# Designing a minibinder for a Catenulispora hydrolase

The target is an alpha/beta hydrolase fold protein from Catenulispora.

Target sequence: MPFTMSNGVRLAYDEAGTAGAGPAVVMTHGGLADRRMWDHQFHALAEHCRVVRYDMRGLGESEDSRGAFARCDDLLGLLDALDIERAILVGNSIGGAHSIEAALSAPERVSGLALICSGLTEYDWPAEMTTEVGHLIGDRVPPERLARYWDRSAESIDPADVAVLAEVNVSYMVAGPKRSLQDLDPAVRELALEMCRNNFMRDWSVPQYQERFLQPPIIDRLRDIAVPTLIVNGVHDPSAIQEIADLMAVRIPRVTRVDLEAGHLPPMEAPEETTRVLLEFIAALL

Starting binder: MPEFERLFAGMSEEEKKKYFKTFEEILDKNADNPEDFDPSEYSRDALQALFALALDQFEDSDDSDDDDPERRRRLRRLMWILFSYLFNRY

Computed backbone of the complex, before any changes:
Amino acid sequence: MPFTMSNGVRLAYDEAGTAGAGPAVVMTHGGLADRRMWDHQFHALAEHCRVVRYDMRGLGESEDSRGAFARCDDLLGLLDALDIERAILVGNSIGGAHSIEAALSAPERVSGLALICSGLTEYDWPAEMTTEVGHLIGDRVPPERLARYWDRSAESIDPADVAVLAEVNVSYMVAGPKRSLQDLDPAVRELALEMCRNNFMRDWSVPQYQERFLQPPIIDRLRDIAVPTLIVNGVHDPSAIQEIADLMAVRIPRVTRVDLEAGHLPPMEAPEETTRVLLEFIAALL
Amino acid sequence: MPEFERLFAGMSEEEKKKYFKTFEEILDKNADNPEDFDPSEYSRDALQALFALALDQFEDSDDSDDDDPERRRRLRRLMWILFSYLFNRY
């Protein structure tokens, strides 16, 4: 399993394809997932270009988070460590937001963006979404116990609590508010739950850290994105996420939007269609 | 709570009073109308302080001699809203 040092942290990554066949493609997973969400796209894209996927710090097989850092710096440092002068960045959820940060802070390093069910750093989530998530958790994990995980004062982390949080997040985001976990293909459901449990357990098992984000907030700078941008929206994603896709489609100057029959993780739920859309976008940039 | 202690350790008594006043207003508005509280109207530091206050008061009210069960429900609901807003992974 290859590792590389980026911005002082050891990142786990996979690389395939050949340099010089076309632009390099670098894929950043979302907060519910790890680099395995890209399995279908990684192998298919490798037939056409140099492709990289990696685990963000503190997640998957990458080194733990500590101190103060910006995940955008990790992404740019990864490009340096792998000798990638310019890349097409593919990002899911918060990984989309970090891809936008890279395109704004180092535009010479980015030749295109593919934003899949993308979030925005420091986004003001609507009250309806936060109320629904809290309601779905209910009394199964009391908020005072979650607070102790968050501030790292709990003596131990109960895996049953982690399982509830993963269930709620995968149900609400991946299945979506109008579907259930059982509507997901079993392989998709099982992997999404595993990744989400791992991410909560991993994050709460390390001392608190301070994540930094590009300033001013990227929501105020969407019009400054100069590169061709693909937006992939999941029609089953919560309305708050789909509203971010709407906002980006209005504000980003060079944008194409595709809506897929999926929730928050189209690469896993609709792998063939997601891969086709990415290949078409990447081919247009050659 | 290290984040709570850090935030309040740097505040004047007037700043603390403002946060307590704001907290009570939010708790009253959030009683039966969660739509009346919009976390986006506050800075993240303010929301973290409000979360810490809600937790502190909830733990103080955890005694068996409960004299306001409605307040405990309001505190728990507020903590859920703030937790979901501040700590999501999207």
């Amino acid at each position: 399993m290859p590792f590389t040092m980026s911005n002082g942290v050891r990142l786990a990554y996979d690389e395939a394809g050949t340099a010089g066949a076309g632009p390099a493609v670098v894929m950043t997973h979302g907060g519910l997932a790890d680099r395995r969400m890209w399995d279908h796209q990684f192998h298919a894209l490798a037939e056409h270009c140099r492709v990289v996927r990696y685990d963000m710090r503190g997640l998957g097989e990458s080194e733990d988070s500590r101190g103060a850092f910006a995940r955008c710096d990790d992404l740019l440092g990864l490009l340096d460590a792998l000798d990638i002068e310019r890349a097409i960045l593919v990002g899911n959820s918060i990984g989309g937001a970090h891809s936008i940060e890279a395109a704004l802070s180092a535009p010479e390093r980015v030749s295109g963006l593919a934003l899949i069910c993308s979030g925005l750093t420091e986004y003001d989530w609507p009250a309806e979404m936060t109320t629904e998530v809290g309601h779905l958790i209910g009394d199964r994990v009391p908020p005072e116990r979650l607070a102790r995980y968050w501030d790292r004062s709990a003596e131990s982390i109960d895996p049953a609590d982690v399982a509830v949080l993963a269930e709620v997040n995968v149900s609400y985001m991946v299945a979506g508010p109008k579907r259930s976990l059982q509507d997901l293909d079993p392989a998709v459901r099982e992997l999404a739950l595993e990744m989400c449990r791992n991410n909560f357990m991993r994050d709460w098992s390390v001392p608190q850290y301070q994540e930094r984000f590009l300033q001013p907030p990227i929501i105020d700078r969407l019009r400054d994105i100069a590169v061709p941008t693909l937006i992939v929206n999941g029609v089953h994603d919560p309305s708050a996420i789909q509203e971010i896709a709407d906002l980006m489609a209005v504000r980003i100057p060079r944008v194409t939007r595709v809506d897929l029959e999926a929730g928050h993780l189209p690469p896993m739920e609709a792998p063939e269609e997601t891969t086709r859309v990415l290949l078409e976008f990447i081919a247009a940039l050659l | 709570m290290p984040e709570f202690e850090r935030l309040f350790a740097g505040m004047s008594e007037e700043e603390k009073k403002k946060y307590f006043k704001t907290f009570e207003e939010i708790l009253d508005k959030n009683a039966d109308n969660p739509e009346d509280f919009d976390p986006s109207e506050y800075s993240r530091d303010a929301l973290q302080a409000l979360f810490a206050l809600a937790l502190d008061q909830f733990e103080d009210s955890d005694d068996s001699d409960d004299d306001d069960p409605e307040r405990r429900r309001r505190l728990r609901r507020l903590m859920w809203i703030l937790f979901s807003y501040l700590f999501n992974r999207y």

All structures and binding outcomes here are computed predictions rather than measurements.

## 1. Tyr85 to Asn

Does changing the binder's Tyr85 to Asn improve on our reference, the starting design?

Prediction: No, it is worse. In helix 4, Tyr85 lies against target Trp125 and Thr130 and hydrogen-bonds to Asp124. The variant has no reliable pose, probably because small, polar Asn cannot replace the ring's packing.

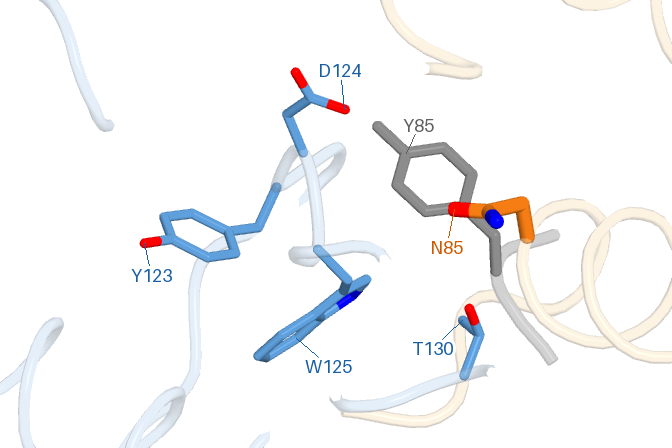
Tyr85 to Asn near target Asp124, Trp125 and Thr130, with the old side chain gray, the new one orange and target residues blue. In every panel, a dashed line is a polar contact in that particular model; the text goes by what most predictions agree on, which may be fewer bonds.

## 2. Met1 to Phe, Tyr85 to Glu

Could you say whether Met1 to Phe with Tyr85 to Glu favors binding?

Prediction: Unfavorable. Met1 touches target Asp151 in the reference, but this variant cannot be placed confidently. Glu85 removes the ring and could repel target Asp124, although Phe1 may share the blame.

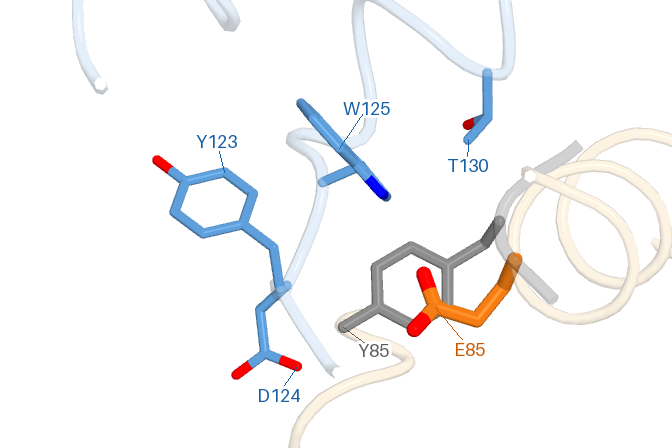
Tyr85 to Glu near target Asp124, Trp125 and Thr130.

## 3. Glu59 to Tyr, Arg89 to Ile

Would Glu59 to Tyr with Arg89 to Ile be a step backward?

Prediction: Yes, binding worsens. Glu59 in helix 3 forms a salt bridge with target Arg148, while loop residue Arg89 pairs with target Asp203 and rests on Phe200. Neutral replacements cannot keep those bridges, which may explain the uncertain pose.

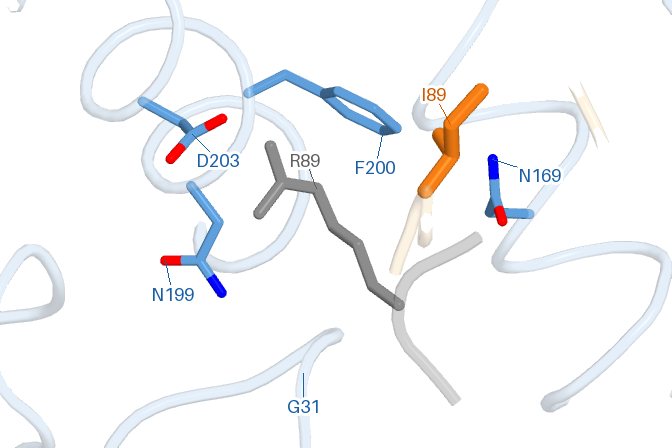
Arg89 to Ile, overlaid on the reference pose, near target Phe200 and Asp203.

## 4. Phe51 to Thr, Leu55 to Phe

Is Phe51 to Thr with Leu55 to Phe favorable or unfavorable?

Prediction: Unfavorable. Both original helix 3 residues cover target Ala147, and Leu55 also meets Glu144. No dependable pose emerges; shrinking one side chain while enlarging its neighbor may spoil the fit.

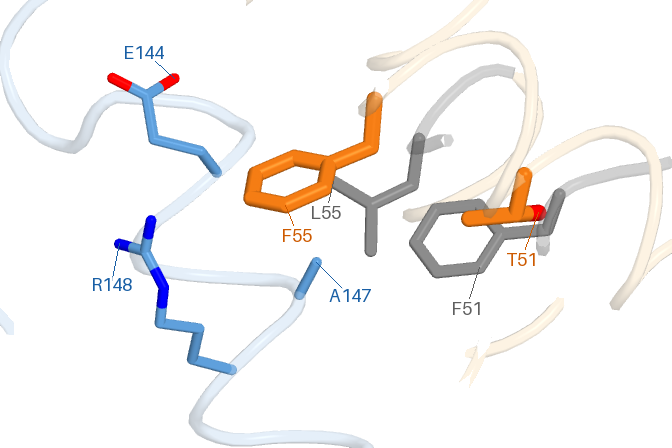
Phe51 to Thr and Leu55 to Phe near target Glu144, Ala147 and Arg148.

## 5. Ser40 to His, Ser84 to Arg

Does Ser40 to His with Ser84 to Arg make a better binder?

Prediction: No, a worse one. Loop residue Ser40 touches target Asp124, and Ser84 in helix 4 fits against target Thr130 and Val133. The variant's placement is unresolved, and either larger side chain could crowd its site.

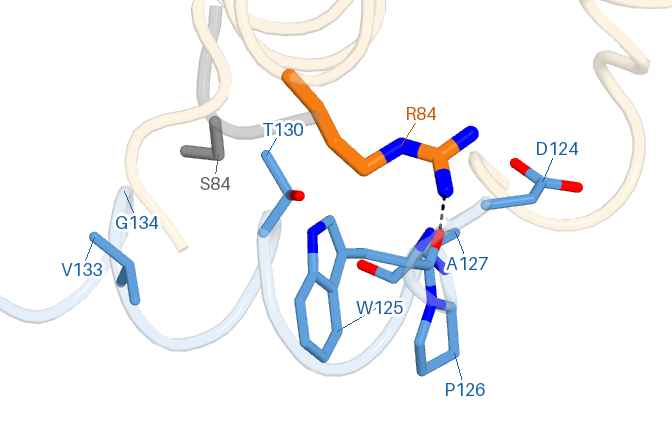
Ser84 to Arg near target Thr130, Val133 and Gly134.

## 6. Glu59 to Lys, Phe83 to Glu

Would you call Glu59 to Lys with Phe83 to Glu a favorable pair?

Prediction: No, it is unfavorable. Lys59 puts a positive charge where Glu paired with target Arg148. Glu83 puts a negative one where Phe, in helix 4, met the hydrophobic target Leu146. Either mismatch could explain why no convincing pose appears.

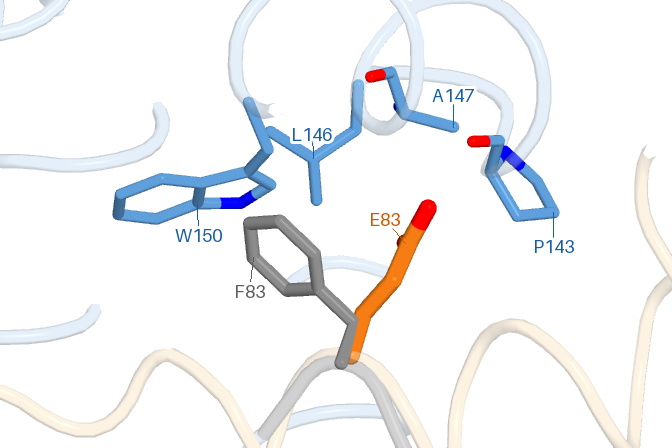
Phe83 to Glu near target Leu146 and Trp150.

## 7. Phe87 to Val, Tyr90 to Val

Would changing both Phe87 and Tyr90 to Val set the binder back?

Prediction: Yes, binding weakens. In the binder's tail, Phe87 meets target Trp150, while Tyr90 nestles against target Trp125, Met129 and Met173 and hydrogen-bonds to Asn169. The variant's pose is uncertain. Valine is hydrophobic, but probably lacks the reach of these rings.

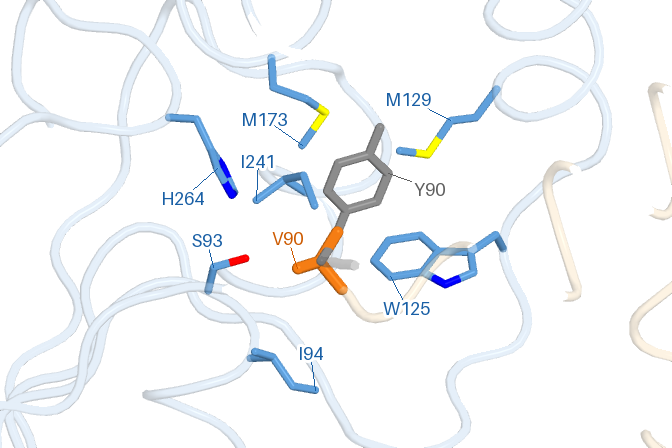
Tyr90 to Val, overlaid on the reference pose, near target Trp125, Met129 and Met173.

## 8. Trp80 to His, Ser84 to Thr

Does Trp80 to His with Ser84 to Thr help or hurt?

Prediction: It helps, and this design becomes the reference. In helix 4, His80 keeps Trp's contacts with target Gly134, Ile137 and Pro143, gives up Leu146, and hydrogen-bonds to the Gly138 backbone. Thr84 still meets target Thr130 and Val133, perhaps more snugly with its extra methyl.

Elsewhere, binder Glu3 and Phe83 reach target Trp150, and Met1 leaves target Asp151. Neither change can be credited alone.

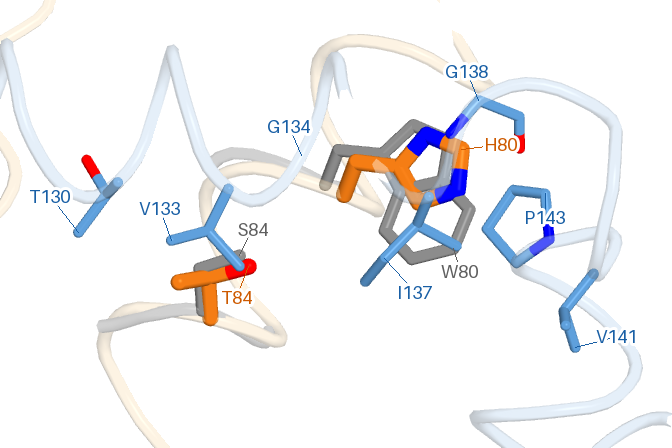
Trp80 to His and Ser84 to Thr near target Thr130, Val133, Gly138 and Pro143.

## 9. Arg76 to His, Thr84 to Pro

Is the variant with Arg76 to His and Thr84 to Pro the better binder?

Prediction: No, it is worse, with no trustworthy pose. Arg76 forms salt bridges with target Asp139 and Glu144, which shorter, mostly neutral His is unlikely to maintain. Proline may also distort helix 4 where Thr84 meets target Thr130 and Val133.

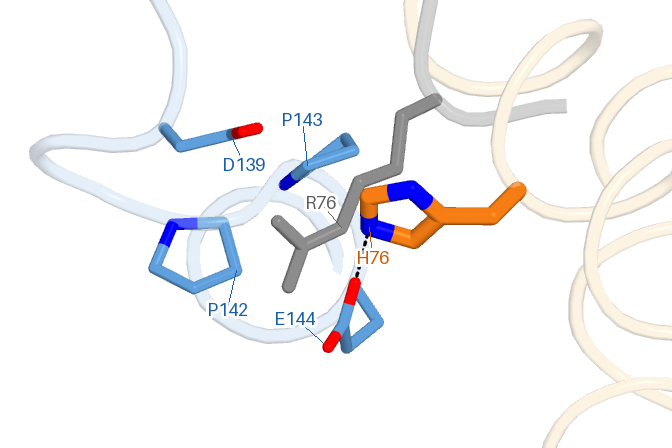
Arg76 to His near target Asp139, Pro143 and Glu144.

## 10. Glu35 to Lys, Met79 to Trp

Can you say whether Glu35 to Lys with Met79 to Trp is favorable?

Prediction: Strongly unfavorable. Loop residue Glu35 only grazes target Ala127, whereas Met79 in helix 4 rests on target Pro143. The variant finds no clear placement. Bulky Trp may not fit, but the charge reversal could also matter.

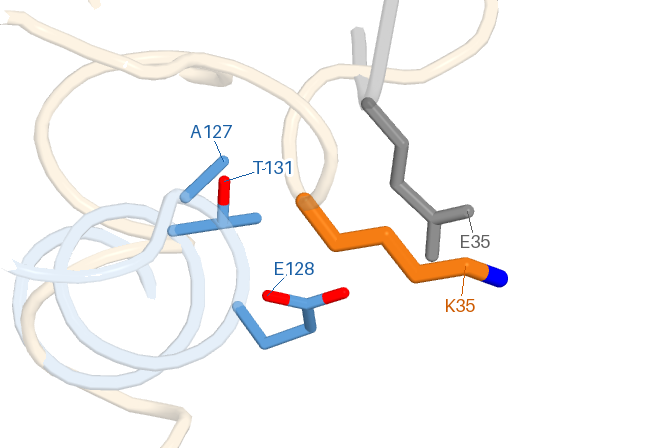
Glu35 to Lys, overlaid on the reference pose, near target Ala127, Glu128 and Thr131.

## 11. Phe58 to Asn

Would Phe58 to Asn be a step backward?

Prediction: Yes, a large one. Phe58 in helix 3 lies against target Glu144, and with Asn the pose becomes unreliable. The ring may cover glutamate's hydrocarbon portion or support the binder's own fold; that contact alone hardly explains so large a loss.

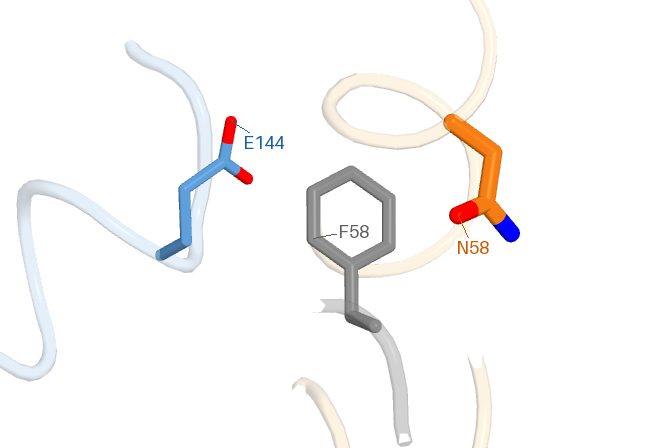
Phe58 to Asn, overlaid on the reference pose, beside target Glu144.

## 12. Glu3 to Thr, Phe87 to Tyr

Is Glu3 to Thr with Phe87 to Tyr favorable or unfavorable?

Prediction: Favorable, so both enter the reference. Tyr87 retains target Trp150, adds Phe200 and Trp204, and hydrogen-bonds to Asp203. A ring with a hydroxyl plausibly suits this aromatic patch with its acidic edge. In helix 1, Glu3 lay on target Trp150, whereas Thr3 just brushes Asp151, so removing a repelling charge may contribute.

Among other shifts, binder Phe51 gains target Trp150, and Phe83 trades it for Leu165. Tyr85 loses its hydrogen bond to target Asp124, suggesting that bond is dispensable.

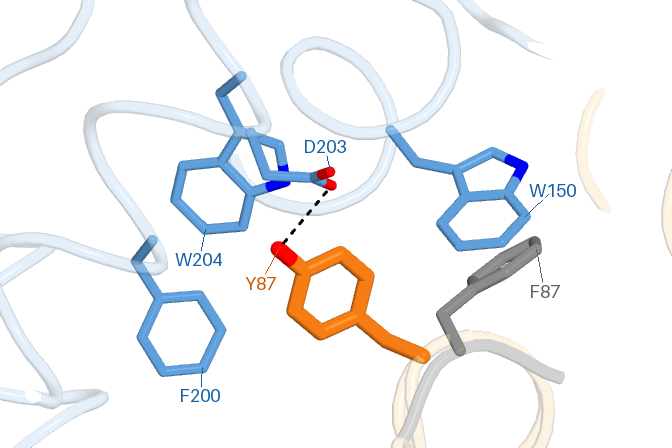
Phe87 to Tyr among target Trp150, Phe200, Asp203 and Trp204.

## 13. Met1 to Gly

Does Met1 to Gly give a better binder?

Prediction: Yes, far better, and it becomes the reference. Met1 has no stable target contact by now, and Gly1 only skims target Asp151. However, binder Thr3 now packs against target Trp150 and hydrogen-bonds to Gln208 and, through its backbone, Asp151.

Removing the side chain probably lets helix 1 settle closer. The gain comes despite lost contacts, including His80's bond to target Gly138.

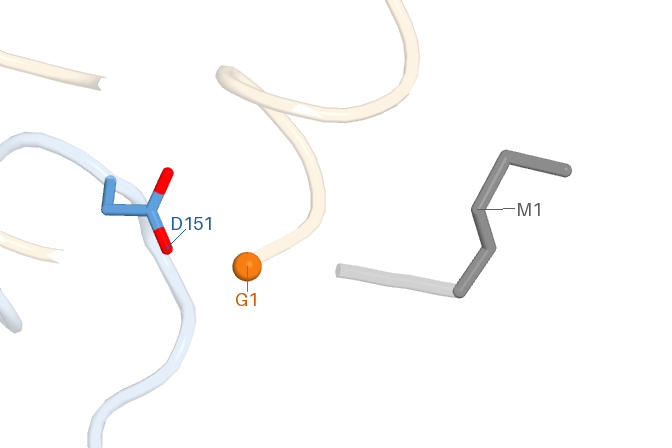
Met1 to Gly beside target Asp151, with the old binder overlaid on the new pose.

## 14. Asp28 to Glu, Phe83 to Leu

Would you expect Asp28 to Glu with Phe83 to Leu to favor binding?

Prediction: No, it is strongly unfavorable. Position 28, in helix 2, makes no lasting target contact either way. Phe83 reaches target Leu146, Leu165 and Trp204; Leu83 keeps Leu146 but otherwise meets Pro143 and Ala147. Binder Thr3 also loses its packing and hydrogen bonds. The missing ring is the likelier cause, though it is not tested alone.

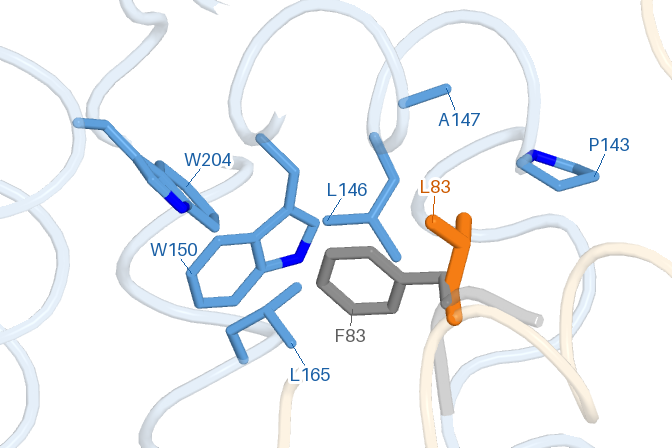
Phe83 to Leu near target Leu146, Leu165 and Trp204.

## What the target wants

The best is design 13, predicted to bind far better than the start, with a confidently modelled interface. It carries Met1 to Gly, Glu3 to Thr, Trp80 to His, Ser84 to Thr and Phe87 to Tyr.

Final binder: GPTFERLFAGMSEEEKKKYFKTFEEILDKNADNPEDFDPSEYSRDALQALFALALDQFEDSDDSDDDDPERRRRLRRLMHILFTYLYNRY

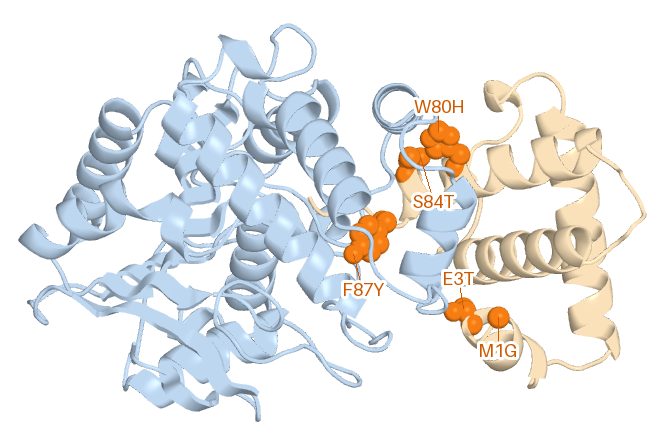
The whole final complex, with the target pale blue, the binder pale orange and side chains that differ from the start as orange spheres.

The predictions favor aromatic residues in helix 4 and the tail: Phe83 against target Leu146, Leu165 and Trp204, Tyr85 against Trp125, Tyr87 by Phe200 and Asp203, and Tyr90 by Met129 and Met173. In helix 3, they favor keeping Phe51, Leu55 and Phe58 along target Glu144 to Asp151.

They also favor complementary charges, with binder Glu59 facing target Arg148 and binder Arg76 facing target Glu144. Elsewhere, modest size appears useful: Gly1 beside a hydrogen-bonding Thr3, and His80 together with Thr84.

Avoid replacing these rings with small or charged residues, breaking the salt bridges, adding bulk at 79 or 84, or putting proline in helix 4. Most of these warnings come from paired changes, so the single-change evidence at positions 1, 58 and 85 is the clearest.